# Nanobody design against a BrnT family toxin from Microcystis

Target sequence: MKYEWDQDKSDANLEKHGLSFEDAPLVFGGKCVTFEDSRFVYGEIRYITLGKLKGRVVLIVHTPRSNKTRIISMRKANNREQKIYQKRLEEN

Starting nanobody, numbered sequentially like the target: QVQLVESGGGLVQPGRSLRLSCAASGYDIEIHYSAWYRQAPGKQRELVASINPLGNTNYADSVKGRFTISRDNGKNTVYLQMNSLKPEDTAVYYCNVGKKKYWGQGTQVTVSS

Predicted complex (target, then binder):
């Protein structure tokens, strides 16, 4: 899987959230739960993925671009999002 | 076993409102996709509204601004508030959870003078 992002946005994300987009491939390499975000304002299909990074559940917003995954944002999951992630993994 | 019980359908005049309910058991709607579909006679079943566990919603163009999907996780129930009903909204409405995995029996909505 190939990844891309805006480096200025990755730097801003690191400053704001303590998370660099460089770590997104580690999250996608583990167990993930993904939802489609069809909100009209984007003009493109976006996805929201819950996964683990270094023992914590994180949320990644991303969109497909040809044969790449474009990373838009990353943050720590809140308590409700962590519950969703854990419950979905436990259903299997 | 998963059960979906729809209610709230009926015969109403154009311009009126109805609220559909879908009570789920055996399946946790808090962590799964929920949706309302409808099917008019001789037509294919179509998506009306959907909501994912994160609260993101999607609506068919024909119902935007008039219909609202919502849920009550405590009651494990999905709702469709239908305002400003038109004759073209006449259909059997189906509750769906789990992205086409589980379906209710359907509830008839008829909008007619």
């Amino acid at each position: 899987m190939k990844y891309e992002w805006d480096q200025d946005k990755s730097d801003a994300n690191l400053e704001k959230h303590g998370l660099s987009f460089e770590d997104a491939p580690l999250v996608f390499g583990g167990k993930c739960v993904t939802f489609e975000d069809s909100r009209f304002v984007y003009g493109e299909i976006r996805y929201i993925t819950l996964g683990k990074l270094k023992g914590r559940v994180v949320l990644i917003v991303h969109t497909p671009r040809s044969n790449k995954t474009r990373i838009i944002s990353m943050r720590k999951a809140n308590n409700r999002e962590q519950k969703i992630y854990q419950k979905r993994l436990e259903e299997n | 076993q998963v059960q979906l019980v729809e209610s709230g359908g009926g015969l109403v005049q154009p311009g009126r409102s109805l609220r559909l309910s879908c009570a789920a058991s055996g399946y946790d709607i808090e962590i799964h996709y929920s949706a309302w579909y409808r099917q008019a006679p001789g037509k294919q079943r179509e998506l009306v509204a959907s909501i994912n566990p994160l609260g993101n919603t999607n609506y068919a163009d024909s119902v935007k601004g008039r219909f609202t999907i919502s849920r009550d996780n405590g009651k494990n129930t999905v709702y469709l508030q239908m305002n400003s009903l038109k004759p073209e909204d006449t259909a059997v409405y189906y509750c769906n959870v789990g992205k086409k995995k589980y379906w209710g029996q359907g509830t008839q909505v008829t909008v007619s003078s």

All structures and binding changes were computed, and none was confirmed by measurement.

## p.His32Tyr, p.Pro53Phe, p.Leu54Phe

The model indicated that p.His32Tyr, p.Pro53Phe and p.Leu54Phe greatly weakened the interface, so the starting nanobody remained the working design. Binder His32 had hydrogen-bonded to target Glu91, while Pro53 and Leu54 lay against target Phe35. Larger rings may have crowded these sites, but no reliable pose emerged.

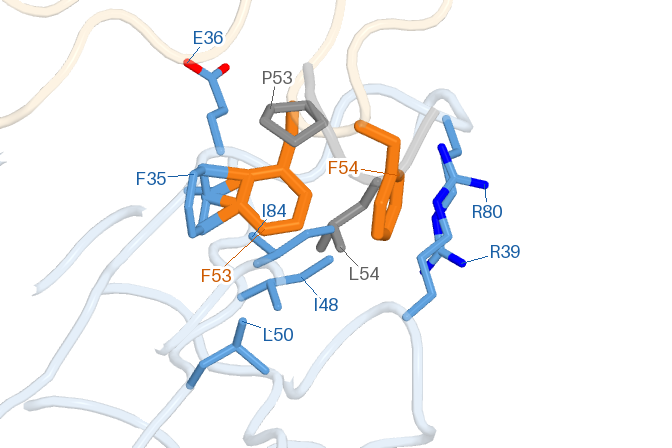
p.Leu54Phe and p.Pro53Phe near target Phe35 and Ile48, with old side chains gray, new ones orange and target residues blue. In every panel, a dashed line is a polar contact in that particular model; a bond that most other predictions lack is treated as absent in the text.

## p.Tyr33Leu, p.Leu54Ile, p.Asn56His

With p.Tyr33Leu, p.Leu54Ile and p.Asn56His, the binder was predicted to outbind the working design, and replaced it. In CDR2, Ile54 kept leucine's packing against target Phe35 and Ile48 and added Glu81. His56 hydrogen-bonded to target Asp37 and Arg39, which asparagine had only grazed, plausibly because its ring can both donate and accept. Leu33 made little contact. No mutation could be credited individually.

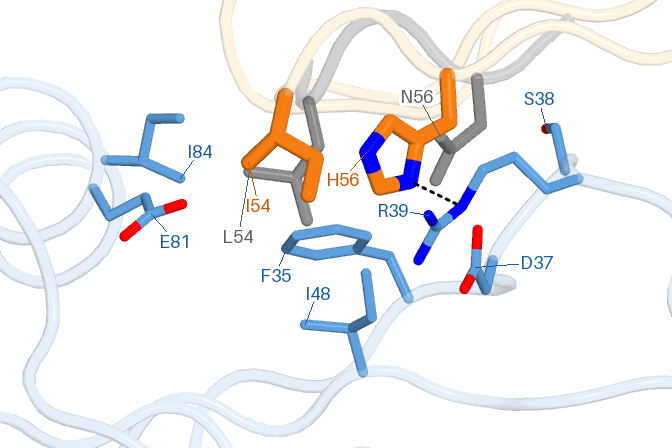
p.Leu54Ile and p.Asn56His near target Phe35, Asp37 and Arg39.

## p.Ile31Glu, p.Leu33Lys, p.Asn52Gln

The p.Ile31Glu, p.Leu33Lys, p.Asn52Gln variant was compared with the working design, and its predicted binding was far worse. Its placement was uncertain. Ile31, in CDR1, had rested on target Ile84, Lys87 and Arg88, whose hydrocarbon portions may suit a charged side chain poorly.

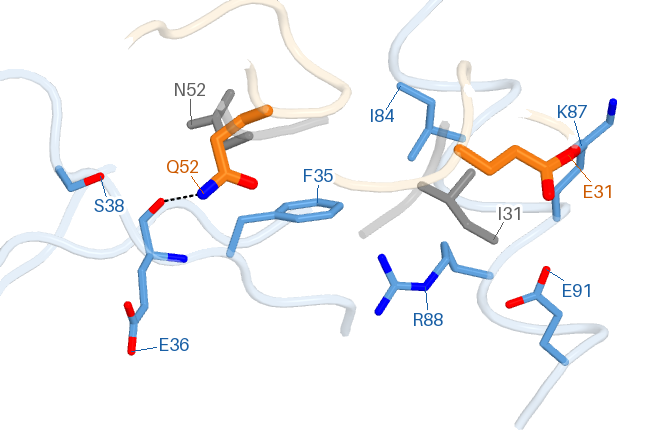
p.Ile31Glu and p.Asn52Gln near target Ile84 and Glu36.

## p.Ile31Lys, p.Asn52Tyr

Together, p.Ile31Lys and p.Asn52Tyr made predicted binding much weaker, with no dependable pose. Lysine may have been repelled by target Lys87 and Arg88. Tyrosine replaced a compact amide that had touched target Phe35 and hydrogen-bonded to the Glu36 backbone.

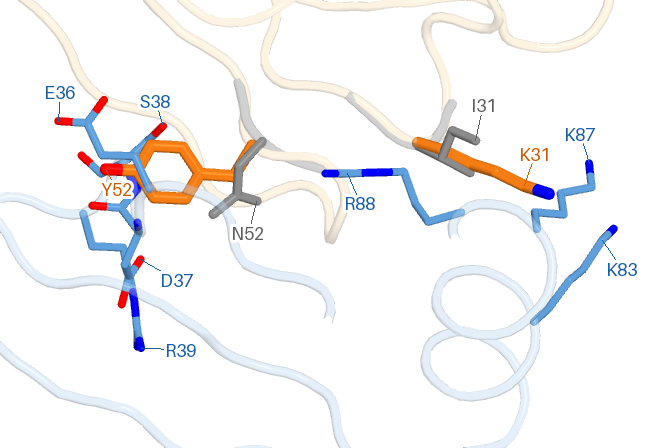
p.Asn52Tyr and p.Ile31Lys near target Glu36 and Lys87, overlaid on the earlier pose.

## p.His32Arg, p.His56Glu

According to the model, p.His32Arg and p.His56Glu severely weakened the interface, leaving its geometry unresolved. Both histidines had formed hydrogen bonds. Their replacements may have met like charges, Arg32 at target Arg88 and Glu56 at target Asp37.

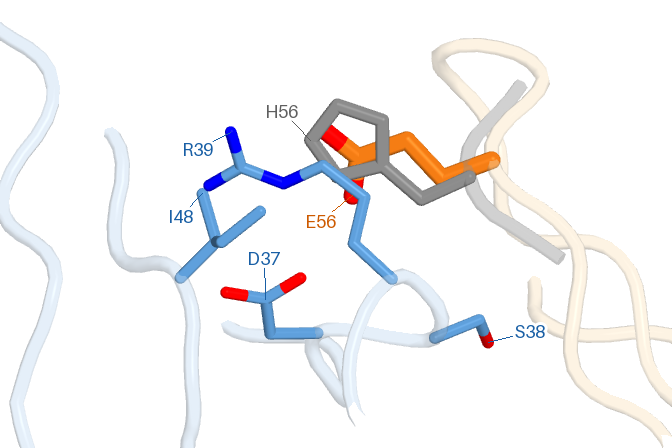
p.His56Glu near target Asp37 and Arg39.

## p.Ser50Asn, p.Asn52Tyr

Carrying p.Ser50Asn and p.Asn52Tyr, the binder was expected to fall far short of the working design. Ser50 and Asn52 had hydrogen-bonded to target Ser38 and the Glu36 backbone, respectively. Larger residues perhaps prevented that close approach, although no trustworthy pose showed this.

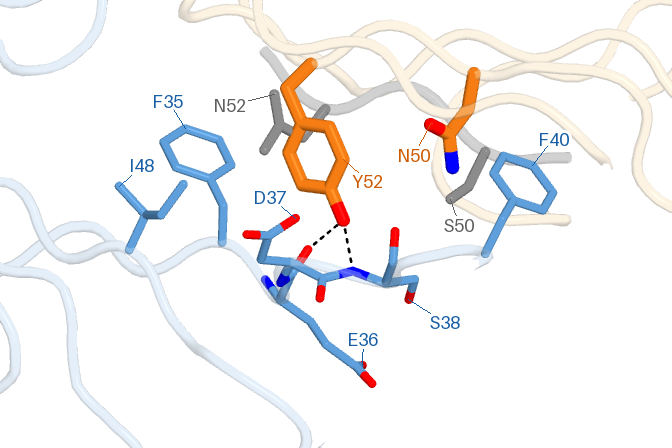
p.Asn52Tyr and p.Ser50Asn near target Glu36 and Ser38.

## p.Glu30Gln, p.His32Asn, p.His56Lys

The p.Glu30Gln, p.His32Asn, p.His56Lys variant was modelled as binding far worse and could not be placed reliably. It gave up Glu30's salt bridge to target Lys87 and both histidine rings. Lysine, unable to accept hydrogen bonds, may have suited target Arg39 poorly.

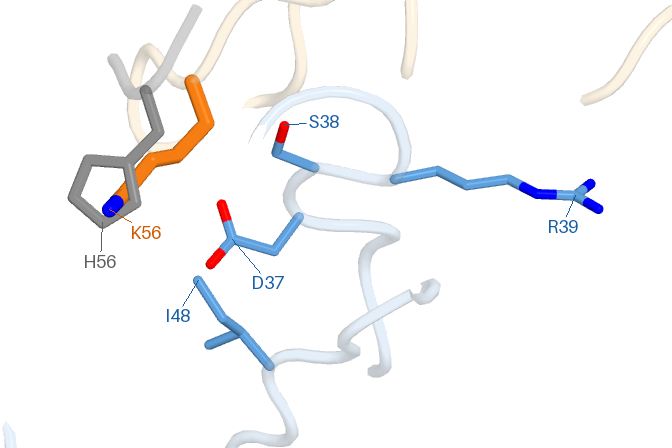
p.His56Lys near target Asp37 and Arg39.

## p.Ile31Asn, p.Ile51Tyr, p.Lys99Phe

Combining p.Ile31Asn, p.Ile51Tyr and p.Lys99Phe sharply reduced predicted binding and left the pose in doubt. Asparagine offered less nonpolar surface to target Ile84, and phenylalanine could not reproduce the salt bridge from Lys99, in CDR3, to target Glu36. Ile51 had made only marginal contact.

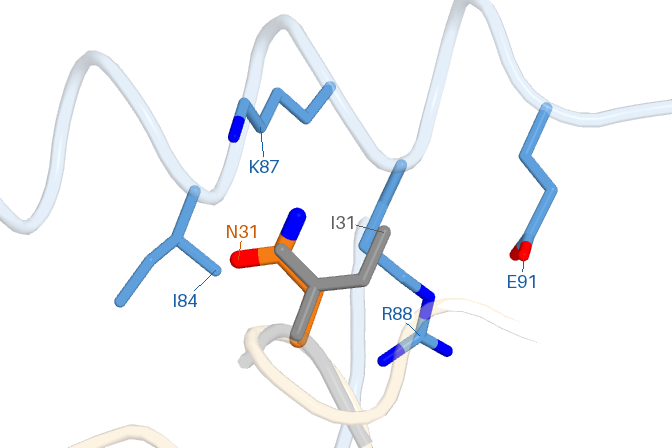
p.Ile31Asn near target Ile84 and Arg88, overlaid on the earlier pose.

## p.Ile54Trp, p.Thr57Tyr, p.Lys99Arg

The model found that p.Ile54Trp, p.Thr57Tyr and p.Lys99Arg greatly weakened the interface. Trp54 additionally reached target Leu50 and Leu59 and hydrogen-bonded to Glu81, while position 57 stayed peripheral. However, the salt bridges from binder positions 30 and 99 disappeared, as did Ser50's hydrogen bond and Asn52's packing. The bulky indole may have gained contacts at its neighbors' expense.

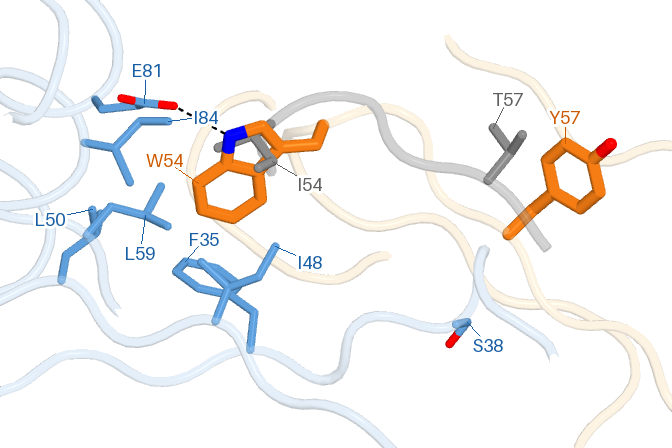
p.Ile54Trp and p.Thr57Tyr near target Leu50, Glu81 and Ser38.

## p.Glu30Gln, p.Ile31Tyr

With p.Glu30Gln and p.Ile31Tyr included, the binder was expected to outperform the working design, and both were carried forward. Gln30 traded the salt bridge with target Lys87 for a hydrogen bond to Arg80. Tyr31 retained the packing on target Ile84, Lys87 and Arg88 and the backbone hydrogen bond to Arg88. Its ring may have covered those long side chains better, since the gain came despite binder Asp28 and Lys99 also losing salt bridges.

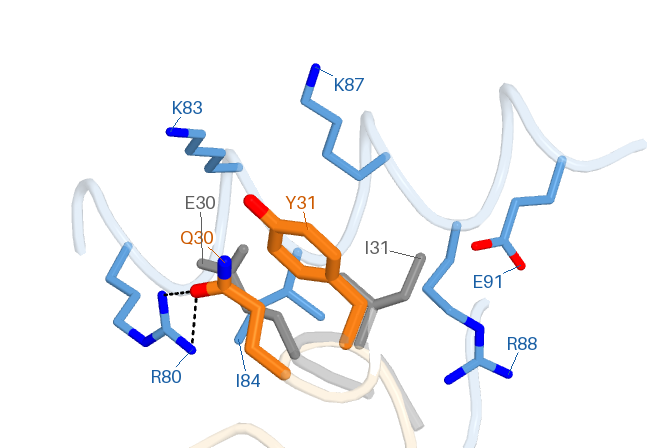
p.Ile31Tyr and p.Glu30Gln near target Arg80, Ile84, Lys87 and Arg88.

## p.His32Ala, p.Pro53Phe

The p.His32Ala, p.Pro53Phe variant was judged far worse in predicted binding and lacked a credible pose. Alanine could not supply histidine's hydrogen bond to target Glu91. Phenylalanine replaced a small, rigid proline seated against target Phe35 and Ile84.

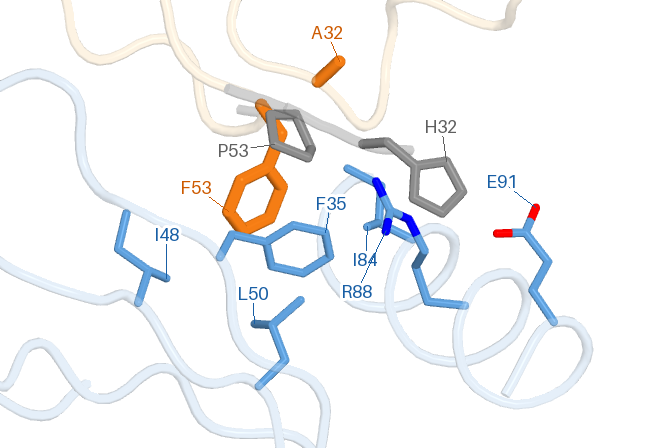
p.Pro53Phe and p.His32Ala near target Phe35, Ile84 and Glu91.

## p.His32Asn, p.Pro53Phe

Pairing p.His32Asn with p.Pro53Phe made predicted binding much weaker, again without a settled pose. Asparagine can hydrogen-bond but may have been too short to reach target Glu91. Alternatively, the recurring Phe53 could have explained the loss alone.

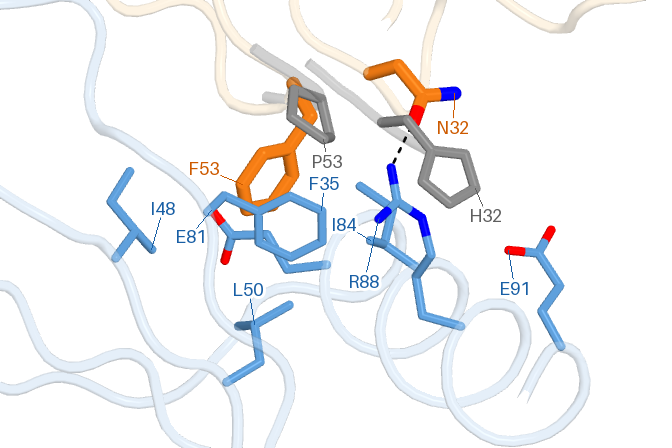
p.Pro53Phe and p.His32Asn near target Phe35, Arg88 and Glu91.

## p.Tyr31Gln, p.Lys99Glu

In the model, p.Tyr31Gln and p.Lys99Glu weakened the interface considerably. Gln31 kept its contacts with target Lys87 and Arg88 but lost Ile84, suggesting that this nonpolar contact mattered. Position 99 shifted from brushing target Tyr47 to brushing Phe35.

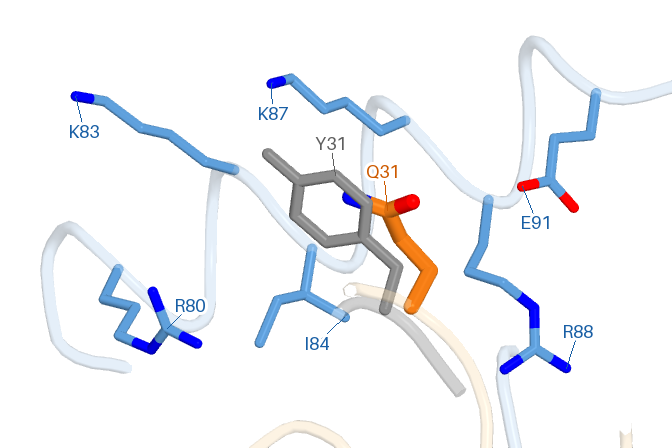
p.Tyr31Gln near target Ile84, Lys87 and Arg88.

## p.Gln30Asn, p.Leu33Ile

With p.Gln30Asn and p.Leu33Ile, the binder was predicted to trail the working design by a wide margin. The shorter Asn30 bonded to target Arg80 through a backbone hydrogen bond. Leu33 had come to rest against target Glu36, whereas Ile33 only skimmed Ser38. Reach and branching appeared to matter even in conservative mutations.

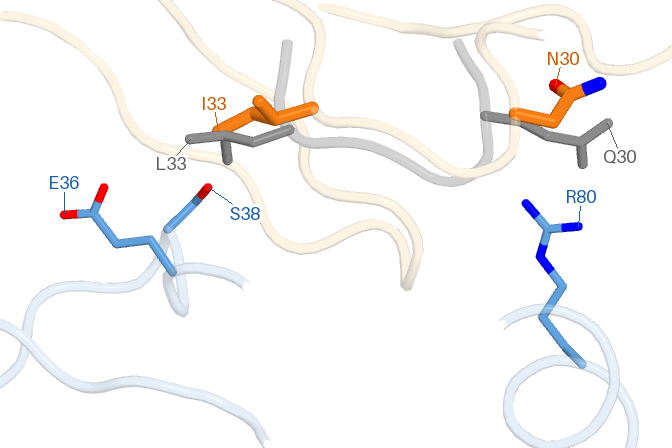
p.Gln30Asn and p.Leu33Ile near target Arg80, Glu36 and Ser38.

## p.Gly55Asp, p.Lys99Ser

The p.Gly55Asp, p.Lys99Ser variant was computed to bind better and became the working design. Lys99 had only brushed target Tyr47, whereas the short hydroxyl side chain of Ser99 suited a new hydrogen bond to Glu36. Position 55 had no consistent contact before or after, so any contribution from it was unexplained.

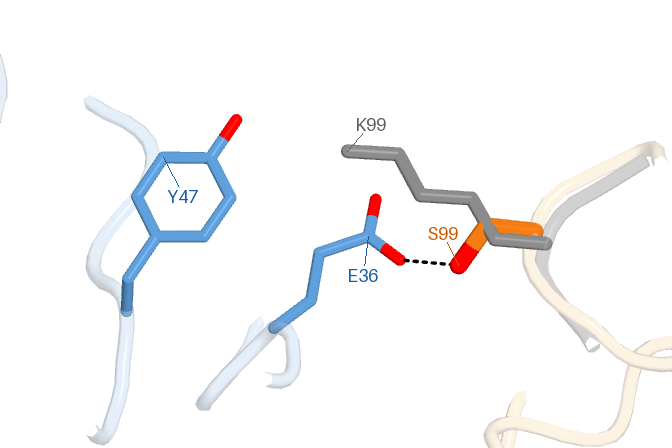
p.Lys99Ser near target Glu36 and Tyr47.

## p.Tyr31Phe, p.Pro53Phe, p.Asn58Ala

Introducing p.Tyr31Phe, p.Pro53Phe and p.Asn58Ala made predicted binding far weaker and the pose unreliable. Alanine removed an amide at a position that had hydrogen-bonded to the target Arg39 backbone. With Phe53 also present, the value of Tyr31's hydroxyl remained unknown.

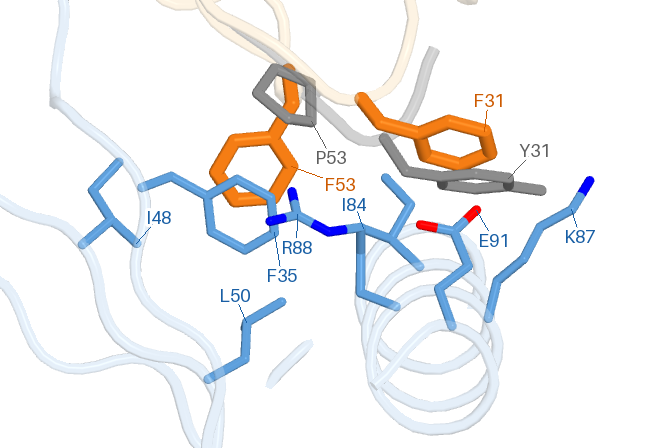
p.Tyr31Phe and p.Pro53Phe near target Phe35, Ile84 and Arg88.

## p.Tyr31Asn, p.Ile54Ser

The model suggested that p.Tyr31Asn and p.Ile54Ser greatly weakened the interface, and gave no firm placement. These small polar residues probably could not replace the packing of Tyr31 on target Ile84 or of Ile54 on target Phe35 and Ile48.

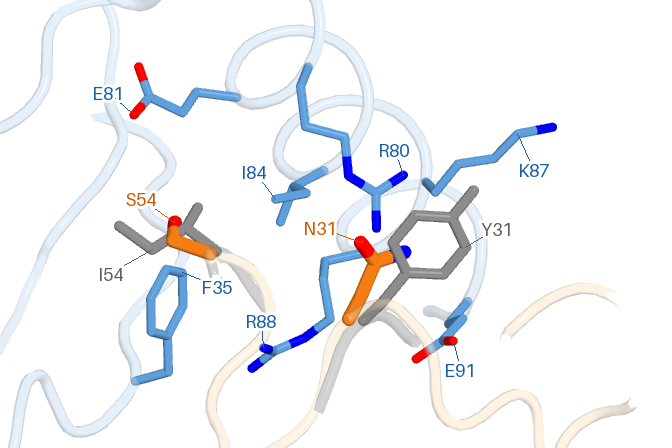
p.Tyr31Asn and p.Ile54Ser near target Ile84 and Phe35, overlaid on the earlier pose.

## p.Tyr31Arg, p.Ile54Glu, p.Asn58Ile

Bearing p.Tyr31Arg, p.Ile54Glu and p.Asn58Ile, the binder was expected to underperform the working design badly, and its pose was uncertain. Arginine may have been repelled by target Lys87 and Arg88. Glutamate put charge where isoleucine had met a nonpolar patch, and Ile58 lacked a hydrogen-bonding side chain.

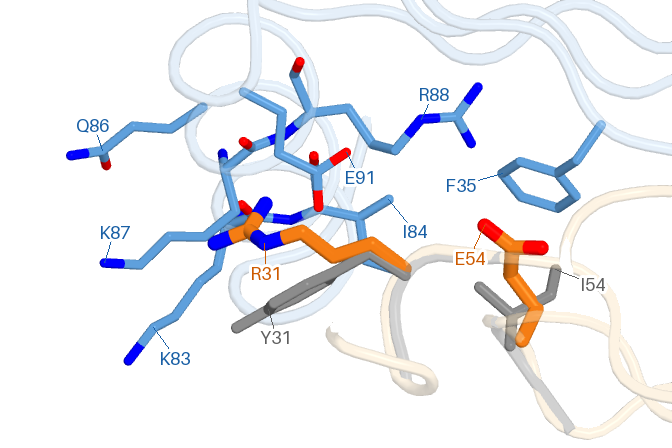
p.Tyr31Arg and p.Ile54Glu near target Lys87, Arg88 and Phe35, overlaid on the earlier pose.

## The resulting design and the target's preferences

The best design combined p.Glu30Gln, p.Ile31Tyr, p.Tyr33Leu, p.Leu54Ile, p.Gly55Asp, p.Asn56His and p.Lys99Ser. It was predicted to bind far better than the starting nanobody, with a confidently modelled interface.

Final sequence: QVQLVESGGGLVQPGRSLRLSCAASGYDIQYHLSAWYRQAPGKQRELVASINPIDHTNYADSVKGRFTISRDNGKNTVYLQMNSLKPEDTAVYYCNVGSKKYWGQGTQVTVSS

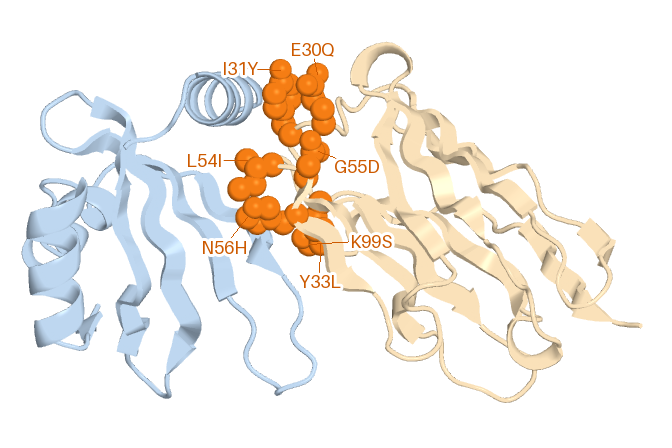
The final complex, with the target pale blue, the binder pale orange and side chains differing from the start as orange spheres.

Because mutations were made in groups, individual preferences remained inferences. Along the target's helical surface, the predictions favored a large, uncharged residue at binder position 31, with tyrosine covering Ile84, Lys87 and Arg88. It was flanked by Gln30, bonded to target Arg80, and His32, bonded to target Glu91. Against target Phe35, Ile48 and Ile84, they favored compact nonpolar residues, Pro53 and Ile54. Along target residues 36 to 39, they favored modestly sized hydrogen-bonding groups: Asn52 and Ser99 for Glu36, His56 for Asp37, and Asn58 for the Arg39 backbone.

The predictions disfavored variants with charged or amide side chains at binder position 31, replacements for His32, larger residues at 52 or 53, aromatic or polar residues at 54, and glutamate or lysine at 56. Preserving the fit across these sites appeared to matter more than keeping salt bridges or adding contacts at any one position.